# Nanobody Designs Against TonB

The target is the bacterial energy transducer TonB: MSQKPQRKKQFVRTPAYPGGSKALRDFIQRNVRYPTEALVKRIEGDVHVAFEVDEEGYVHRPRVLRGIGYGCDEEAVRVVSLLRYRPVRNRGVKVTAHMDLVIHFRLPSAQPLEIVYHYRPASDS

The starting nanobody, numbered sequentially like the target: QVQLQESGGGLVQAGGSLRLSCAASGSISGRQIMGWYRQAPGKQRELLASITNSGNTAYADSVKDRFTISRDNAKNTVYLQINSLKPEDTAVYYCNSFSVRPDRPTDEYWGQGTQVTVSS

The two are predicted to dock like this:
Amino acid sequence: MSQKPQRKKQFVRTPAYPGGSKALRDFIQRNVRYPTEALVKRIEGDVHVAFEVDEEGYVHRPRVLRGIGYGCDEEAVRVVSLLRYRPVRNRGVKVTAHMDLVIHFRLPSAQPLEIVYHYRPASDS
Amino acid sequence: QVQLQESGGGLVQAGGSLRLSCAASGSISGRQIMGWYRQAPGKQRELLASITNSGNTAYADSVKDRFTISRDNAKNTVYLQINSLKPEDTAVYYCNSFSVRPDRPTDEYWGQGTQVTVSS
């Protein structure tokens, strides 16, 4: 008699975000509001947020593991609280997944303007 | 696209004052966060002061007692009053702006700079 086949996956499932990683990044980018204090002080950085996702896809207990202050930590928590993951199809089983995300606060970067004559075709306007 | 033009620099005696101006023109839409930087020879560019459309300000600790940023929204112009000037304030002063749309920063713009030279 051969080895028993593996009949099922682990009971713990990683929550899936609708549309995958790209959709998650896009949602975060659309919804982050740069705090005024961070803007005027030109603060950039990364906020690390831990949270839990239940079997219905809701986010619980978002909290900052590493922050940068200036209102960015509170904003990162707010955005993570807006996330909704796919519900787990494991009927009646209570599942809590532990997750983390990094929320990026970046100001626009100006490229050096002058090597203009090399890449300004007149016909593109 | 926004163009920034600084003016008001020049040669001044130590202890004197100047008022720098930065006029913004072009396709100005949404909110602008405007600020002043300086760069002395051999030094890194440093942020001095910053102001929002609504008048929120921030200053570098090194200049907060001597420099004042203000704005005239009707003229799309930001001013930097620089008082009690010292020879170590000698630098090129740059105006900077970035747009906020809707609630996140987007495009960044720089002026050409204006020279401030403080003689002892």

All structures are predicted, and every verdict on binding is computed from them rather than measured.

## Design 1: N96M and D107W

The starting nanobody is the first reference, the best design so far. In its CDR3 loop, N96 hydrogen-bonds to target R42, while D107 grazes target P108.

When N96M and D107W are applied, predicted contact with the target weakens. No reliable bound pose emerges. Methionine cannot reproduce the amide's hydrogen bond and tryptophan adds considerable bulk, so either could be responsible. The reference stands.

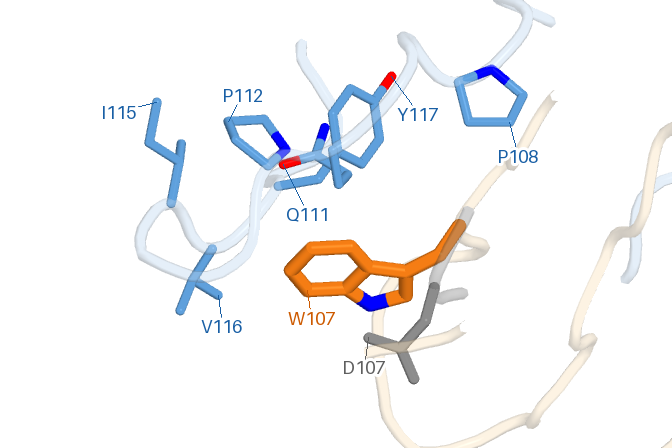
D107W near target P108, Q111 and P112, with the old side chain gray, the new one orange and target residues blue. The close-ups each come from a single predicted structure, whose polar contacts are dashed; the text goes by what most predictions agree on, which may be fewer bonds.

## Design 2: G35S and S50T

Binder G35, in CDR1, lies at the edge of target R42. S50, in CDR2, packs against target V40 and hydrogen-bonds to both its backbone and R42.

Relative to the reference, the pair makes the predicted interaction weaker. The pose becomes uncertain. Threonine keeps the hydroxyl, but both replacements add volume near R42, where room may be limited. Neither is kept.

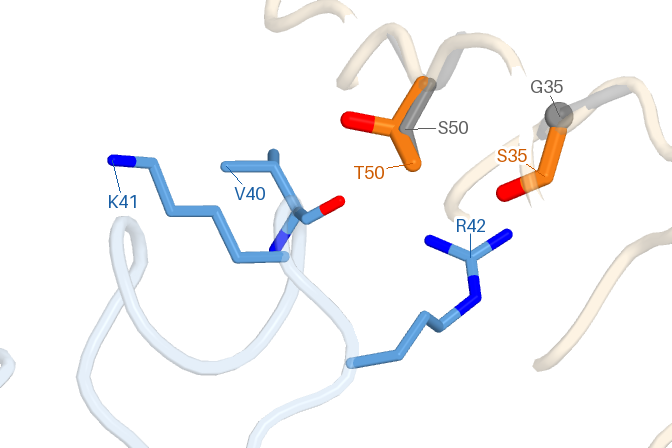
S50T and G35S laid onto the earlier pose, beside target V40, K41 and R42.

## Design 3: I33V and F98L

Binder I33, in CDR1, rests on target V40. F98, in CDR3, lies against target L39, R42, L107 and P108.

In this binder, I33V with F98L boosts predicted binding. The pose shifts: V33 reaches L39 as well as V40, and L98 keeps R42 and L107. Binder P105 loses its hold on target Y34, L107 and P108, while binder T106 meets P108. Smaller hydrophobic side chains may let the surfaces settle together, though the contacts alone do not explain the gain. This design becomes the reference.

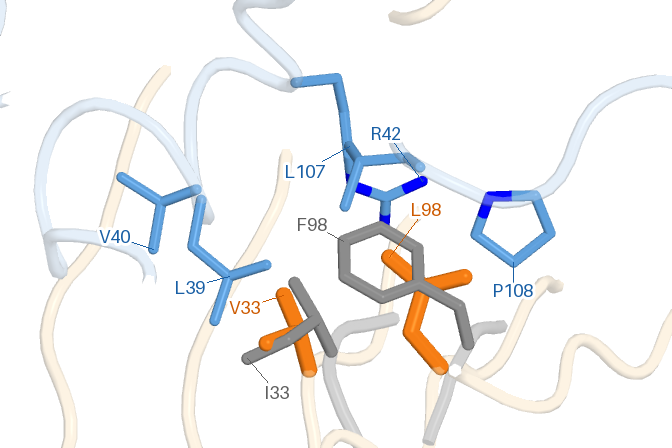
F98L and I33V among target L39, V40, R42, L107 and P108.

## Design 4: M34L and T52Y

Binder M34, in CDR1, brushes target R42, and T52, in CDR2, makes slight contact with target T36 and V40.

For this variant, predicted affinity is much lower than for the reference. No dependable pose is found. Tyrosine may crowd the target helix, or branched leucine may disturb the nanobody's core, into which position 34 usually points. Both are dropped.

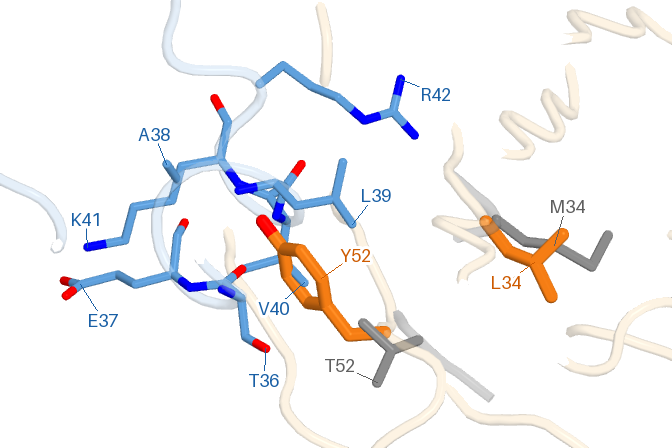
T52Y and M34L laid onto the earlier pose, along target T36 through R42.

## Design 5: V33I and E108R

Binder V33 sits against target L39 and V40, and binder E108, in CDR3, against target P108.

When V33I and E108R are applied, contact with the target should weaken sharply. The complex cannot be placed with confidence. Isoleucine was tolerated in the starting design, which casts suspicion on the long, positive arginine, but I33 may also fit less well alongside L98. The reference is unchanged.

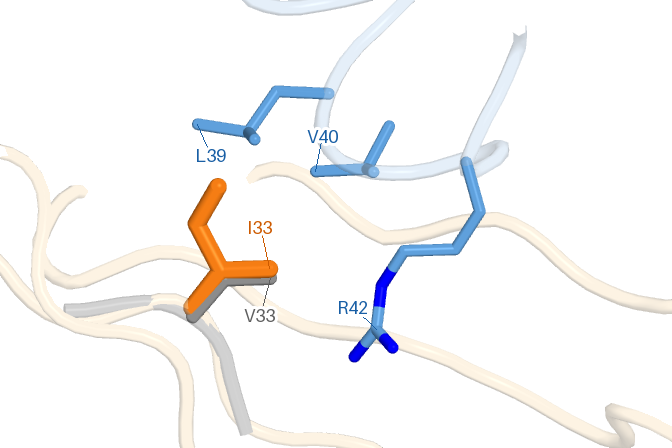
V33I laid onto the earlier pose, next to target L39, V40 and R42.

## Design 6: L98T and P102L

Within CDR3, L98 contacts target R42 and L107, while P102 skims target Q29 and R30.

Relative to the reference, L98T with P102L makes the modelled interaction far weaker. There is no trustworthy pose. Threonine is shorter and more polar than leucine and probably covers L107 poorly, although losing proline could also alter the loop. The pair is discarded.

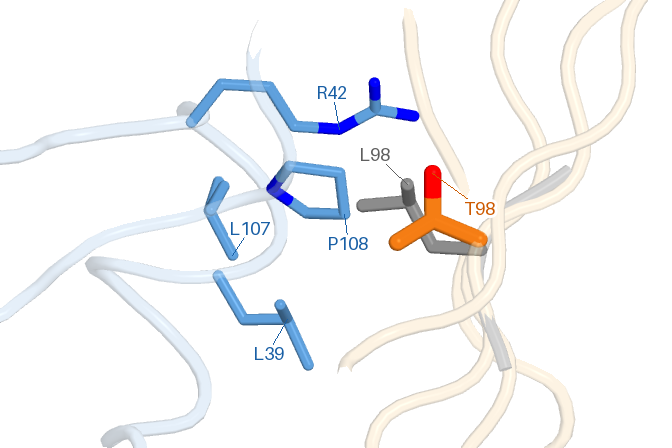
L98T laid onto the earlier pose, with target L39, R42, L107 and P108.

## Design 7: A58L and E108M

The methyl group of binder A58, in CDR2, meets target V40 and K41. Binder E108 lies on target P108.

In this binder, A58L with E108M greatly reduces predicted binding. The pose is again unresolved. Leucine may overfill a space suited to alanine, and methionine removes a polar group near the target's loop backbone. Neither is retained.

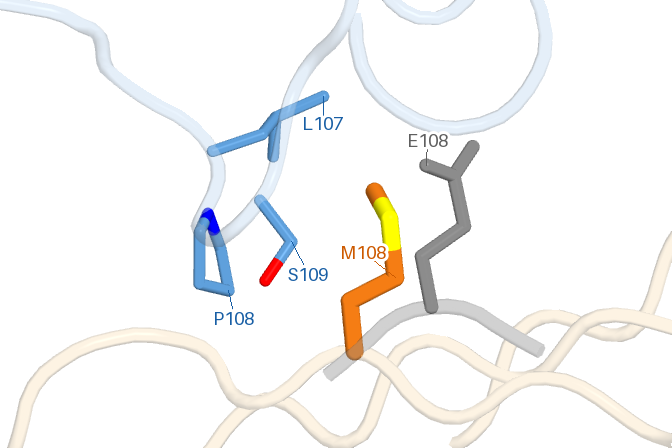
E108M beside target L107, P108 and S109.

## Design 8: S50K and L98G

Binder S50 hydrogen-bonds to target R42 and the V40 backbone, while binder L98 leans on R42 and L107.

The variant's expected affinity is far below that of the reference. No credible pose remains. Lysine brings a long, positive side chain toward target K41 and R42, and glycine removes the leucine's packing surface entirely. Either could be damaging, and the reference holds.

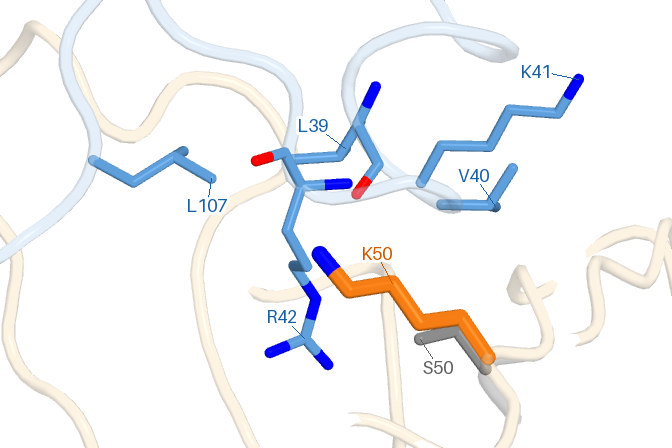
S50K laid onto the earlier pose, near target L39, V40, K41, R42 and L107.

## Design 9: T52D and V100A

Binder T52 lightly touches target T36 and V40. V100, in CDR3, packs against target L39.

When T52D and V100A are applied, contact with the target should weaken. The binding arrangement becomes doubtful. Alanine probably covers less of L39, while aspartate puts a charge beside nonpolar V40. Both replacements are set aside.

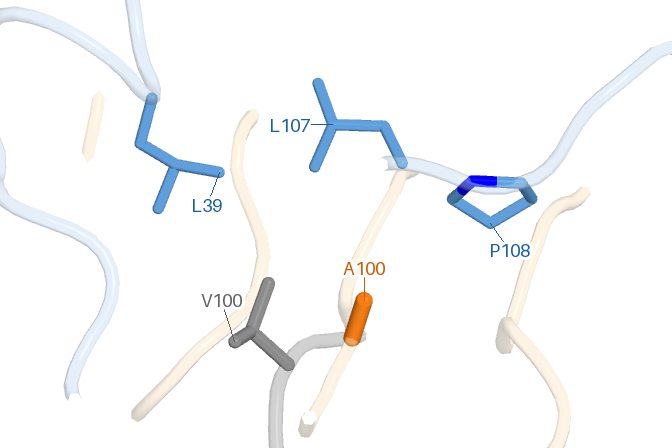
V100A laid onto the earlier pose, with target L39, L107 and P108.

## Design 10: R31D and N56I

Binder R31, in CDR1, hydrogen-bonds to target T36 and the backbone of Y34. N56, in CDR2, rests against T36.

Relative to the reference, the pair makes the predicted interaction neither clearly stronger nor weaker. The pose shifts, D31 has no stable target contact, and I56 stays on T36. The arginine's bonds appear dispensable, unless isoleucine offsets their loss. The reference is kept.

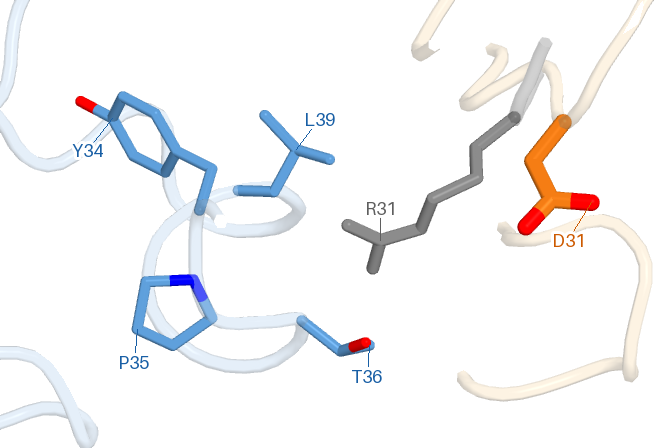
R31D near target Y34, P35, T36 and L39.

## Design 11: P105V and E108N

In the reference CDR3, P105 has no persistent target contact, and E108 packs against target P108.

In this binder, P105V with E108N greatly boosts predicted binding. In a shifted pose, V105 nestles against target Y34, L39, L107 and P108. N108 hydrogen-bonds to the backbone of P108 and packs against both P108 and A110.

Elsewhere, the binder's V33 backbone bonds to target R42, its L47 meets K41, and its D103 meets R33. Binder R31 loses both hydrogen bonds, and framework Y37 loses its bond to R42. Valine plausibly fills a hydrophobic patch while asparagine supplies a donor for a backbone carbonyl, but their contributions cannot be separated. This design is the new reference.

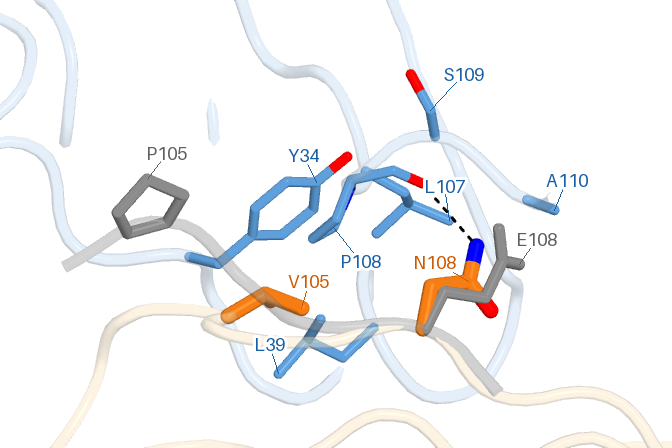
E108N and P105V, with the old binder laid onto the new pose, among target Y34, L39 and L107 through A110.

## Design 12: R104I and N108D

Binder R104, in CDR3, grazes target Q29, R30 and V32. Binder N108 bonds to the target P108 backbone and contacts A110.

Predicted affinity for this variant is much lower than for the reference. I104 packs against R30, while D108 keeps only its packing on P108. The binder's V33–R42 bond and V105–L39 contact disappear, despite new contacts from binder R31, Y37 and R45. Aspartate resembles asparagine in shape but lacks its side-chain donor, a likely cost, though R104I may contribute. Neither is carried forward.

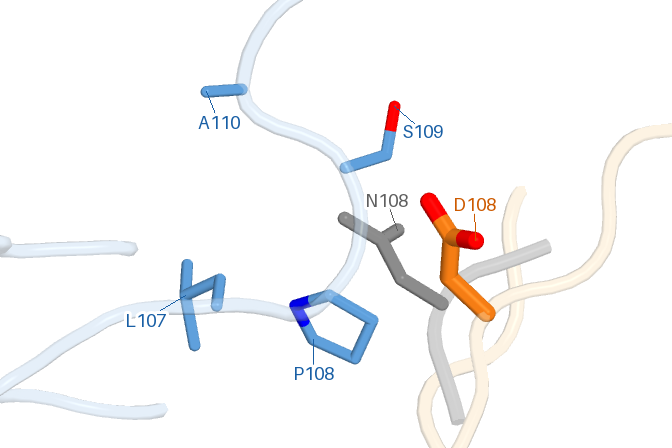
N108D beside target L107, P108, S109 and A110.

## Design 13: S29T and D107G

Binder S29, in CDR1, makes no consistent target contact, and binder D107 only brushes target P108.

When S29T and D107G are applied, contact with the target should strengthen. T29 and G107 remain just as peripheral, and binder V105 loses target L39, so the contacts do not explain the gain. Glycine might relax CDR3 next to N108. This design becomes the reference.

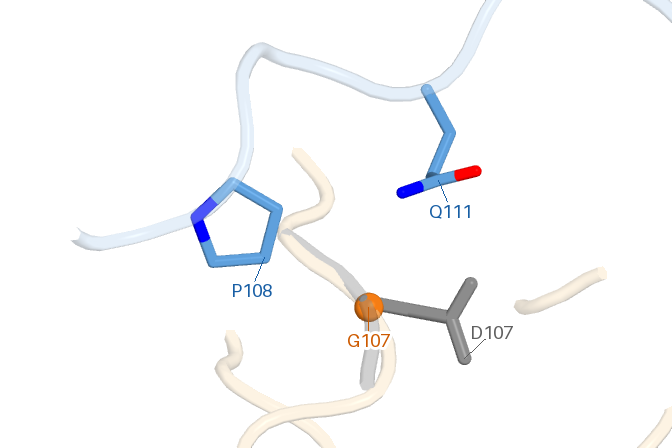
D107G, with the old binder laid onto the new pose, near target P108 and Q111.

## Design 14: S27D and D103W

Binder S27, in CDR1, has no regular partner on the target. D103, in CDR3, packs against target R33 and forms a backbone-to-backbone hydrogen bond with Y34.

Relative to the reference, these replacements leave the predicted interaction about the same. D27 stays uninvolved, W103 preserves both contacts, and binder N108 adds packing on target A110. A main-chain bond can survive a very different side chain, which probably explains the tolerance. The reference stands.

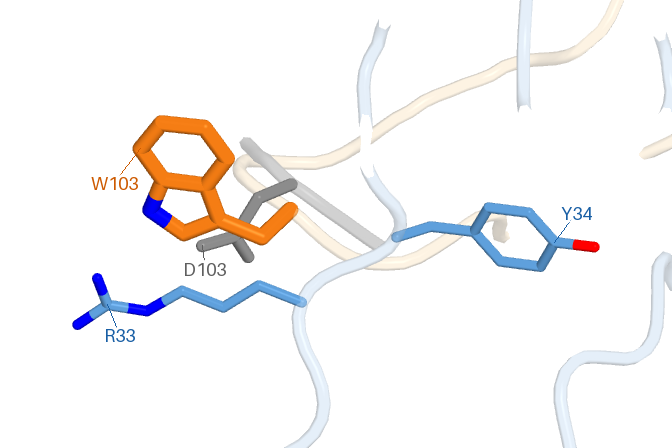
D103W against target R33 and Y34.

## Design 15: N56L and P102D

Binder N56 now only skims target T36 and V40, and binder P102 has no lasting target contact.

In this binder, N56L with P102D boosts predicted binding. L56 remains marginal and D102 makes no steady contact, but binder V105 regains target L39. An indirect adjustment of CDR3 is possible, although neither replacement shows a direct benefit. Both enter the reference.

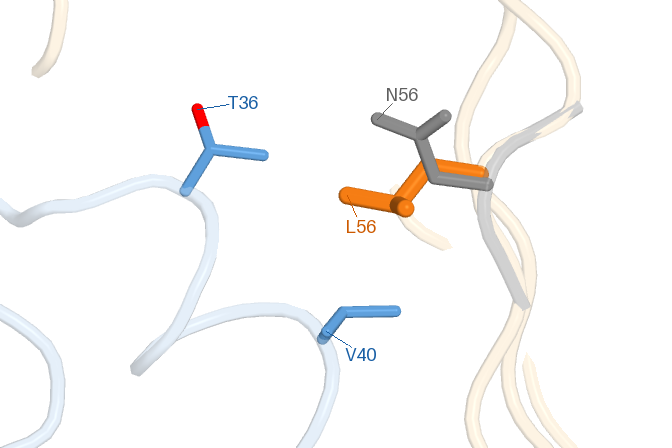
N56L near target T36 and V40.

## Design 16: S50N and G107H

Binder S50 still packs against target V40 and bonds to its backbone and to R42. Binder G107 grazes target P108 and Q111.

For this variant, expected affinity is lower than for the reference. N50 keeps the serine's contacts and adds packing on R42, while H107 remains peripheral. Binder Y37 regains its bond to R42, but L47 loses target K41. The contacts give no clear cause; added bulk at either position may strain the fit. Neither replacement is kept.

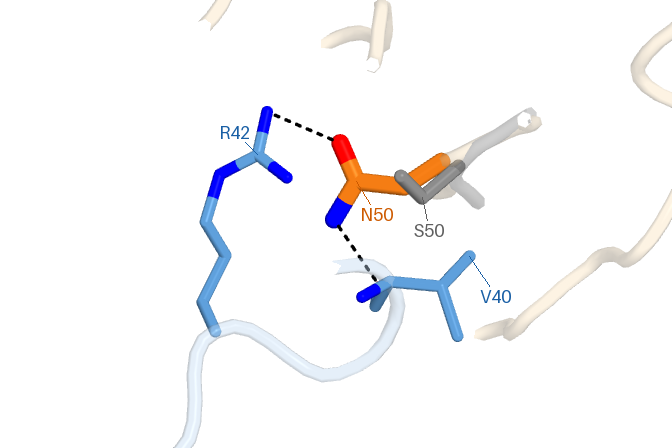
S50N beside target V40 and R42.

## The resulting nanobody

Design 15 is the best overall, with a confidently modelled interface and far better predicted binding than the start. It carries S29T, I33V, N56L, F98L, P102D, P105V, D107G and E108N.

Its sequence is: QVQLQESGGGLVQAGGSLRLSCAASGSITGRQVMGWYRQAPGKQRELLASITNSGLTAYADSVKDRFTISRDNAKNTVYLQINSLKPEDTAVYYCNSLSVRDDRVTGNYWGQGTQVTVSS

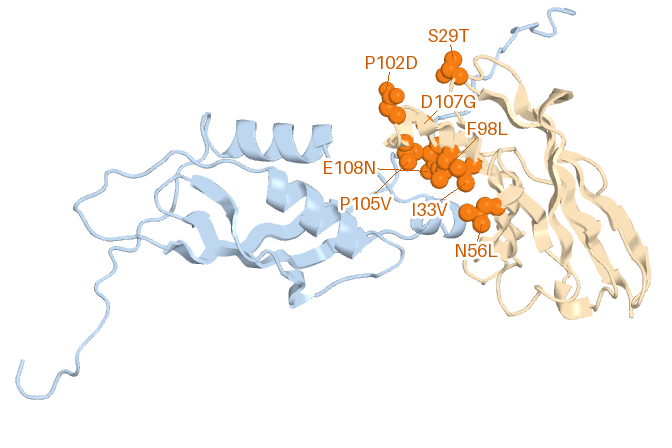
The final complex, with the target pale blue, the binder pale orange and side chains that differ from the start as orange spheres.

## What the predictions favor

Because replacements came in pairs, preferences at single positions are inferences. The models favor medium-sized aliphatic side chains on the target's hydrophobic surface: binder V33, V100 and V105 around L39, and L98 against L107 and R42. Near target V40, K41 and R42, they favor compact residues, with S50 and N96 supplying hydrogen bonds and T52, A58 and framework L47 providing packing.

Along the target's P108–Q111 loop, they favor a small neutral donor at binder position 108, preceded by glycine, with binder Y109 and W110 packing on Q111 and A110. Binder position 103 holds the target Y34 backbone with either aspartate or tryptophan, and R104 bonds to the R30 backbone.

The predictions argue against enlarging binder positions 50, 52 and 58, trimming 98 below leucine or 100 below valine, and placing a charged or long side chain at 108.